Nanobody design against a bacterial MIP18 family-like domain-containing protein

Target sequence: MLERVYDALRLVIDPEIGLDIVTLGLVYDVTLDGDAADITFSLTTRGCPMEHAIRGGILQAVSQVEGVNTVRPHLVWDPAWHPGMVEPGYL

Starting nanobody, numbered sequentially along the chain: QVQLQESGGGLVQAGGSLRLSCAASGSTLHIFAMGWYRQAPGKQRELLASILESLRPYYADSVKDRFTISRDNAKNTVYLQINSLKPEDTAVYYCNSLAVSRDGRLYAYWGQGTQVTVSS

All structures and binding changes here are computed predictions, and none has been checked by experiment.

Candidate 1. The binder receives H30R/S50D. H30 in CDR1 has no consistent contact with the target, and S50 in CDR2 rests against target P83. The pair is predicted to strengthen binding and is carried forward. R30 hydrogen-bonds to the backbone of target E16 and I17, while D50 keeps the P83 contact and hydrogen-bonds to H82 and the G84 backbone. Arginine's long reach and aspartate's acceptor oxygens probably both help, though their shares cannot be separated.

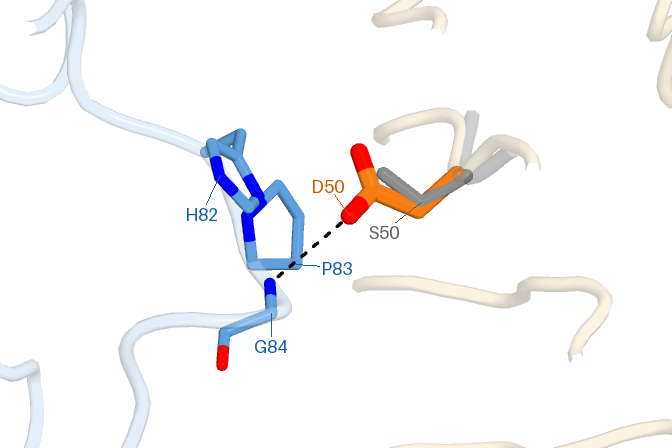
S50D beside target H82, P83 and G84, with the old side chain gray, the new one orange and target residues blue. Throughout, dashed lines are the polar contacts of just the one model drawn; the text goes by what most predictions agree on, which may be fewer bonds.

Candidate 2. L55G/G104R alters binder L55 in CDR2, which has no lasting target contact, and G104 in CDR3, which grazes target G18 and L19. These changes are predicted to stabilize the complex and are kept. G55 stays clear of the target, whereas R104 lies against I13 and G18. Its long side chain plausibly covers surface that glycine leaves open, although G55 may also help by easing the CDR2 turn.

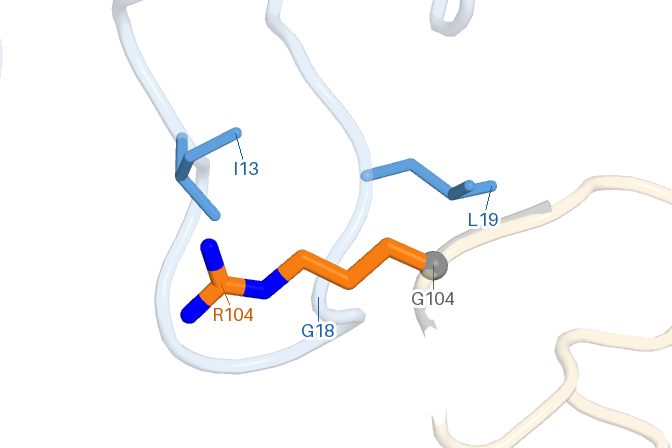
G104R with target I13, G18 and L19.

Candidate 3. In A33V/A108S, the binder's A33 in CDR1 starts out against target P83, and A108 in CDR3 only brushes Y90 and L91. The result is far inferior by the score to the best design so far and is dropped. No reliable bound arrangement emerges. A branched valine may crowd P83 where alanine fits, but this pair alone cannot show which change is responsible.

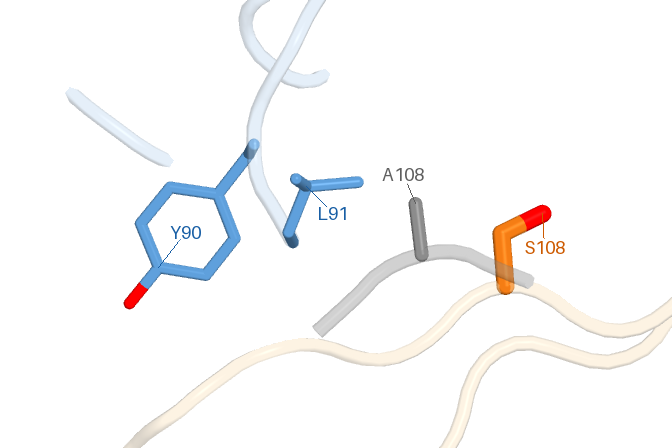
A108S near target Y90 and L91.

Candidate 4. F32W/R104Y replaces binder F32 in CDR1, nestled among target I17, L19 and L24, and R104, which contacts I13 and G18. Binding is predicted to weaken sharply, so neither change is kept. W32 reaches target W81 but leaves L19, and Y104 trades I13 for I17. Binder V100 also moves from L19 to I17, and R30 loses its backbone hydrogen bonds. The bulkier rings seem to disturb the fit along this whole target loop.

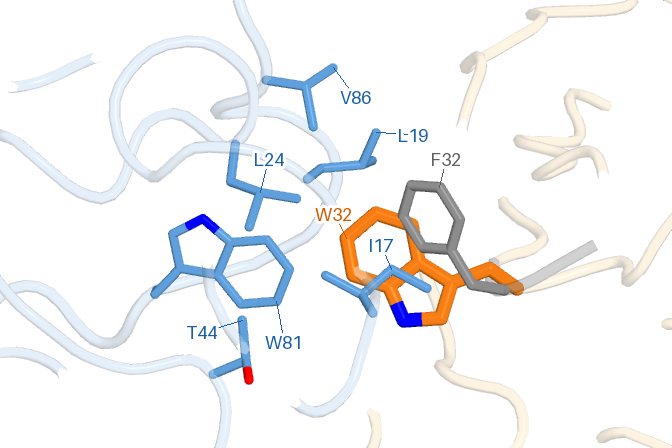
F32W among target I17, L19, L24, T44, W81 and V86.

Candidate 5. R104S/R105Y changes adjacent CDR3 arginines of the binder: R104 lies on target I13 and G18, while R105 skims L19. The candidate is predicted to diminish binding and is set aside. S104 hydrogen-bonds to the G18 backbone but no longer reaches I13, and Y105 remains peripheral. The new bond apparently does not make up for the lost coverage, or perhaps the lost positive charge.

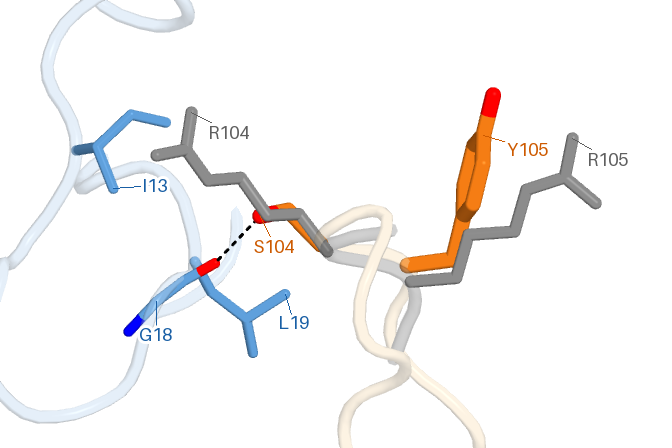
R104S and R105Y beside target I13, G18 and L19.

Candidate 6. D50S/R56N/Y58W is confined to the binder's CDR2. D50 touches target P83 and hydrogen-bonds to H82 and G84, R56 bonds to the T44 backbone, and Y58 leans on H82. Predicted binding is essentially unchanged, and the best design so far stands. S50 keeps only the P83 contact, and N56 just grazes T44 and T45. W58 stays on H82, joined by binder framework residue L47. Better packing around the histidine may offset the missing hydrogen bonds.

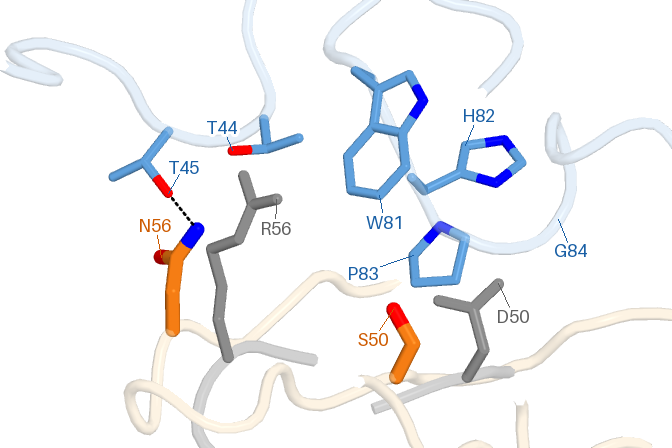
D50S and R56N with target T44, T45, W81, H82, P83 and G84.

Candidate 7. The changes are F32I/L98Y/R105H. Binder F32 sits against target I17, L19 and L24, L98 in CDR3 against P83 and V86, and R105 at the fringe of L19. They are predicted to destabilize the complex severely and are discarded. The model cannot place this binder with confidence. Isoleucine lacks phenylalanine's flat ring and tyrosine is bulkier than leucine, so either could spoil the hydrophobic fit.

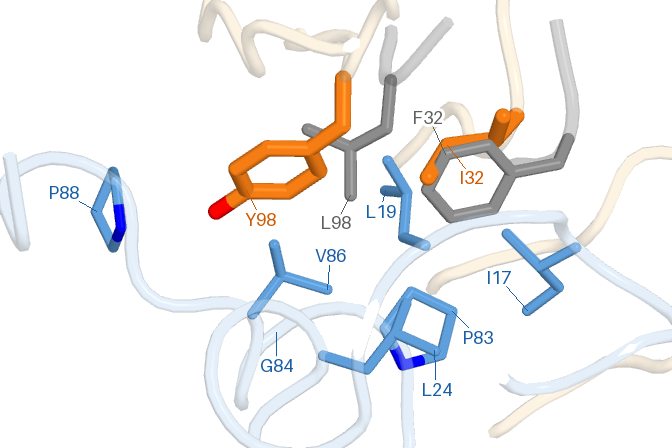
F32I and L98Y amid target I17, L19, L24, P83, G84, V86 and P88.

Candidate 8. Y58I/L98I/A108V puts β-branched residues in place of binder Y58 (on target H82), L98 (on P83 and V86) and A108 (lightly touching Y90 and L91). A large loss of binding is predicted, and the set is dropped. The binder shifts: I58 moves to W81 and P83, I98 keeps leucine's partners, and V108 meets E87. Binder L47 reaches H82, and R56 and R104 form salt bridges with target E16 and D20, respectively. However, R30 loses its bond to E16, and D50 its bonds to H82 and G84. The new charge pairs seem not to compensate for the displaced fit.

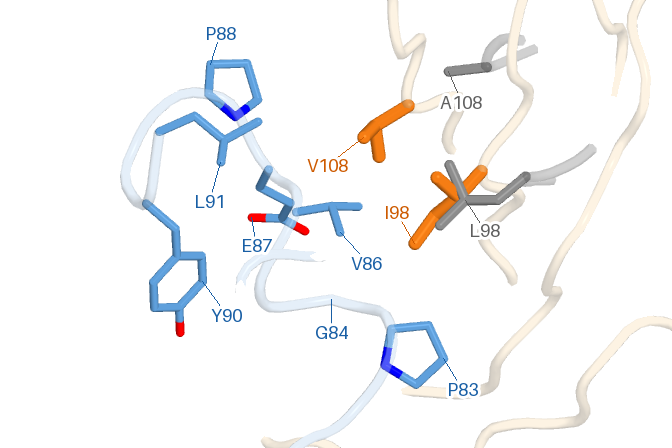
L98I and A108V with target P83, G84, V86, E87, P88, Y90 and L91.

Candidate 9. F32W/L98V enlarges the binder residue facing target I17, L19 and L24 and shortens the one facing P83 and V86. This candidate is greatly inferior by the score and is not kept. Its position on the target is too uncertain to give contacts. Extra bulk at one hydrophobic position probably cannot replace lost reach at the other, and tryptophan may itself fit poorly.

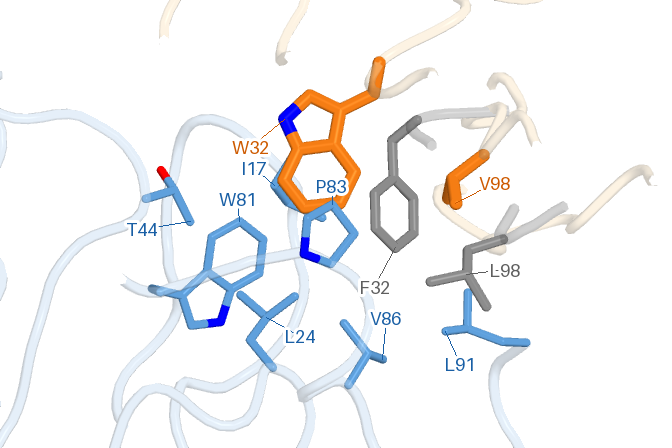
F32W and L98V among target I17, L24, T44, W81, P83, V86 and L91.

Candidate 10. F32S/L52F replaces binder F32, again the partner of target I17, L19 and L24, and L52 in CDR2, which lies against W81 and P83. The pair is predicted to diminish binding greatly and is abandoned. No dependable complex is modelled. A small polar serine would leave the hydrophobic patch uncovered, and phenylalanine at 52 may crowd W81.

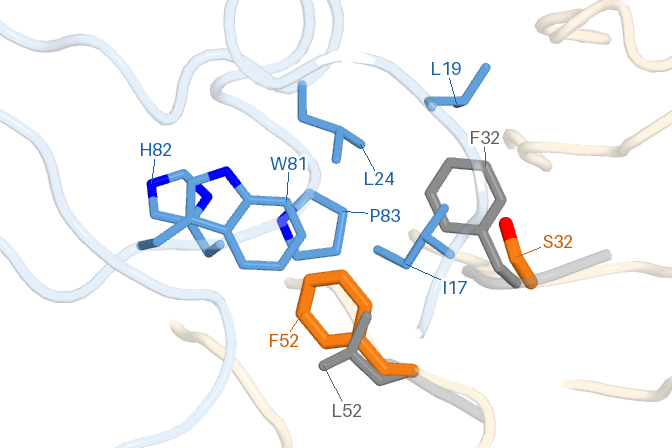
F32S and L52F laid onto the earlier design's pose, with target I17, L19, L24, W81, H82 and P83.

Candidate 11. R56K/Y58L/R104P affects the binder's hydrogen bond from R56 to target T44, the Y58 contact with H82, and the R104 contacts with I13 and G18. The complex is predicted to be strongly destabilized, so the best design so far is retained. The prediction settles on no trustworthy placement. Proline could distort CDR3, while leucine removes the aromatic ring beside H82, but neither effect is isolated.

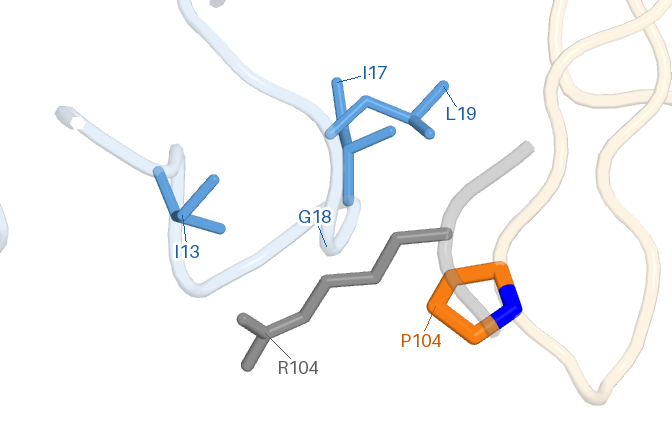
R104P near target I13, I17, G18 and L19.

Candidate 12. T28S/Y58W/A108S involves binder T28 in CDR1, with no regular target contact, Y58 on target H82, and A108 at the edge of Y90 and L91. Together they are predicted to boost binding, and all are carried forward. S28 remains off the interface, S108 grazes L91, and W58 rests on H82, which binder D50 now also lies against. The broader indole may seat the histidine more snugly, consistent with candidate 6, though the serines could contribute. Tolerance of S108 here points to A33V as the likelier problem in candidate 3.

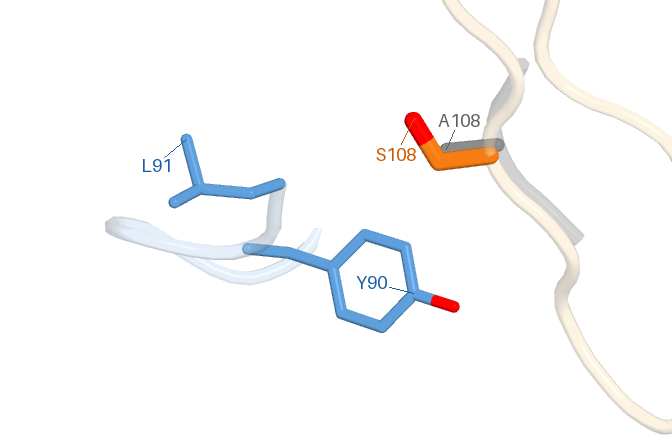
A108S beside target Y90 and L91.

Candidate 13. F32L/R105G is made on this new background, where binder F32 touches target V86 as well as I17, L19 and L24, and R105 only skims L19. Binding is predicted to weaken markedly, and the changes are dropped. The binder finds no convincing position on the target. Leucine is hydrophobic but may not fill the ring's space, and glycine could also loosen CDR3.

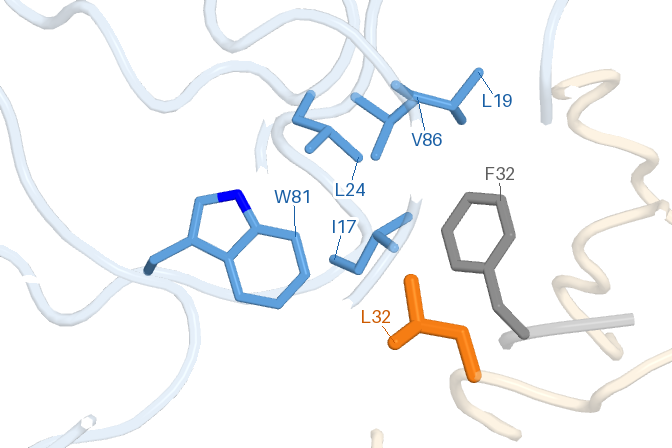
F32L among target I17, L19, L24, W81 and V86.

Candidate 14. Y107F/S108K changes the end of the binder's CDR3, where Y107 makes no persistent target contact and S108 brushes target L91. The candidate is about level by the score and is not adopted. F107 stays away from the target, while K108 lies against E87 and hydrogen-bonds to the backbone of V86 and E87. These added contacts bring no evident gain, perhaps because bonds at an exposed rim compete with water.

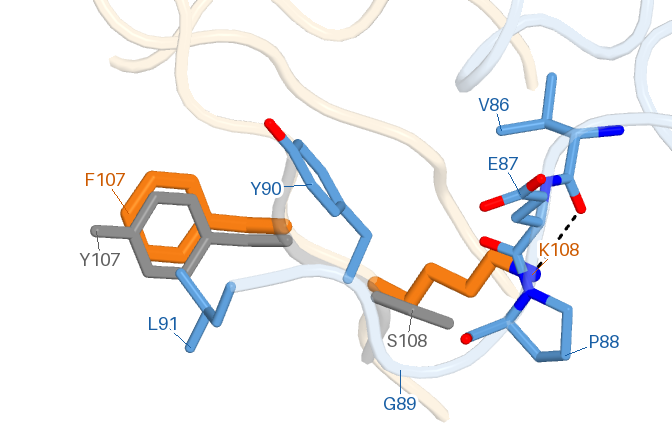
S108K and Y107F with target V86, E87, P88, G89, Y90 and L91.

Candidate 15. R104M/R105W swaps binder R104, on target I13 and G18, and R105, marginally on L19, for hydrophobic residues. The pair is predicted to destabilize the complex and is not kept. M104 holds G18 but loses I13, and W105 gains no firmer contact. As in candidate 5, both the I13 contact and the positive charges are gone, and either could matter on this acidic target.

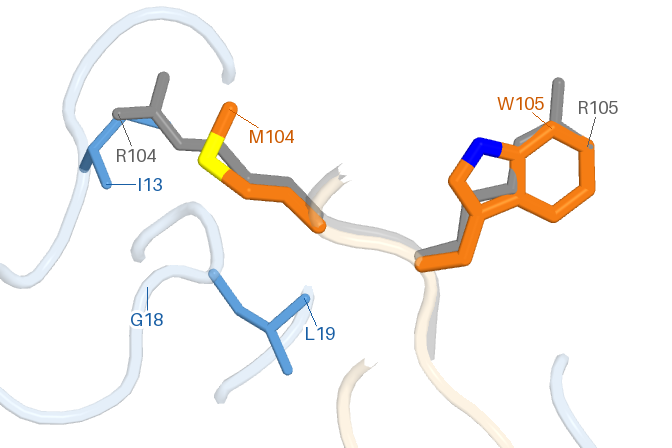
R104M and R105W beside target I13, G18 and L19.

Candidate 16. F32Y/L98I adds a hydroxyl to the binder ring that meets target I17, L19, L24 and V86, and moves the branch point of the leucine on P83 and V86. A steep drop in binding is predicted, and the pair is discarded. No credible bound structure results. Burying a hydroxyl among nonpolar residues may be costly, but L98I also appears in candidate 8 and could share the blame.

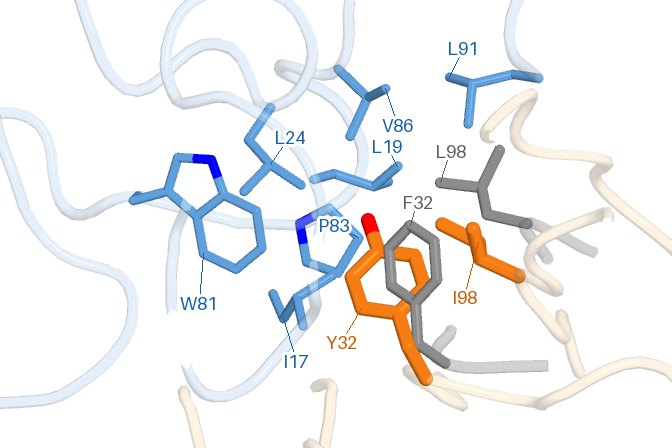
F32Y and L98I among target I17, L19, L24, W81, P83, V86 and L91.

The best design overall is candidate 12, which carries T28S/H30R/S50D/L55G/Y58W/G104R/A108S. It is far superior to the starting nanobody by the score, and its interface is modelled with confidence.

Final sequence: QVQLQESGGGLVQAGGSLRLSCAASGSSLRIFAMGWYRQAPGKQRELLADILESGRPWYADSVKDRFTISRDNAKNTVYLQINSLKPEDTAVYYCNSLAVSRDRRLYSYWGQGTQVTVSS

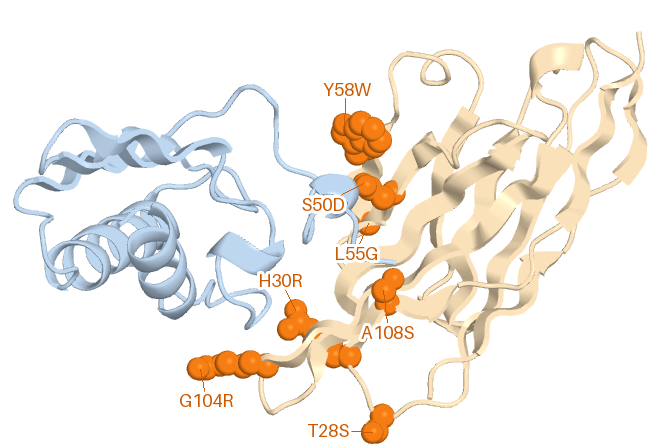
The whole final complex, with the target pale blue, the binder pale orange and side chains that differ from the start as orange spheres.

The predictions favor a closely fitted hydrophobic center. Binder F32 covers target I17, L19, L24 and V86, with V100 on L19 and L106 on L19, T23 and V86. Binder A33, L52 and L98 surround target P83, apparently needing a small residue at 33 and suiting leucine at the other two. Every candidate that replaces F32 or L98 is predicted to bind far more weakly, although each also carries other changes.

Around that center, the predictions favor long arginines at binder 30, for the target E16 and I17 backbone, and at 104, for I13 and G18. Target H82 appears to suit an aromatic at binder 58, preferably tryptophan, together with a hydrogen-bonding aspartate at 50, while binder R56 reaches the T44 backbone. Binder positions 107 and 108 look more forgiving. The changes to avoid are those that reshape the central side chains, remove the ring at 58, give up the CDR3 arginines, or add rim contacts at the cost of shifting the binder.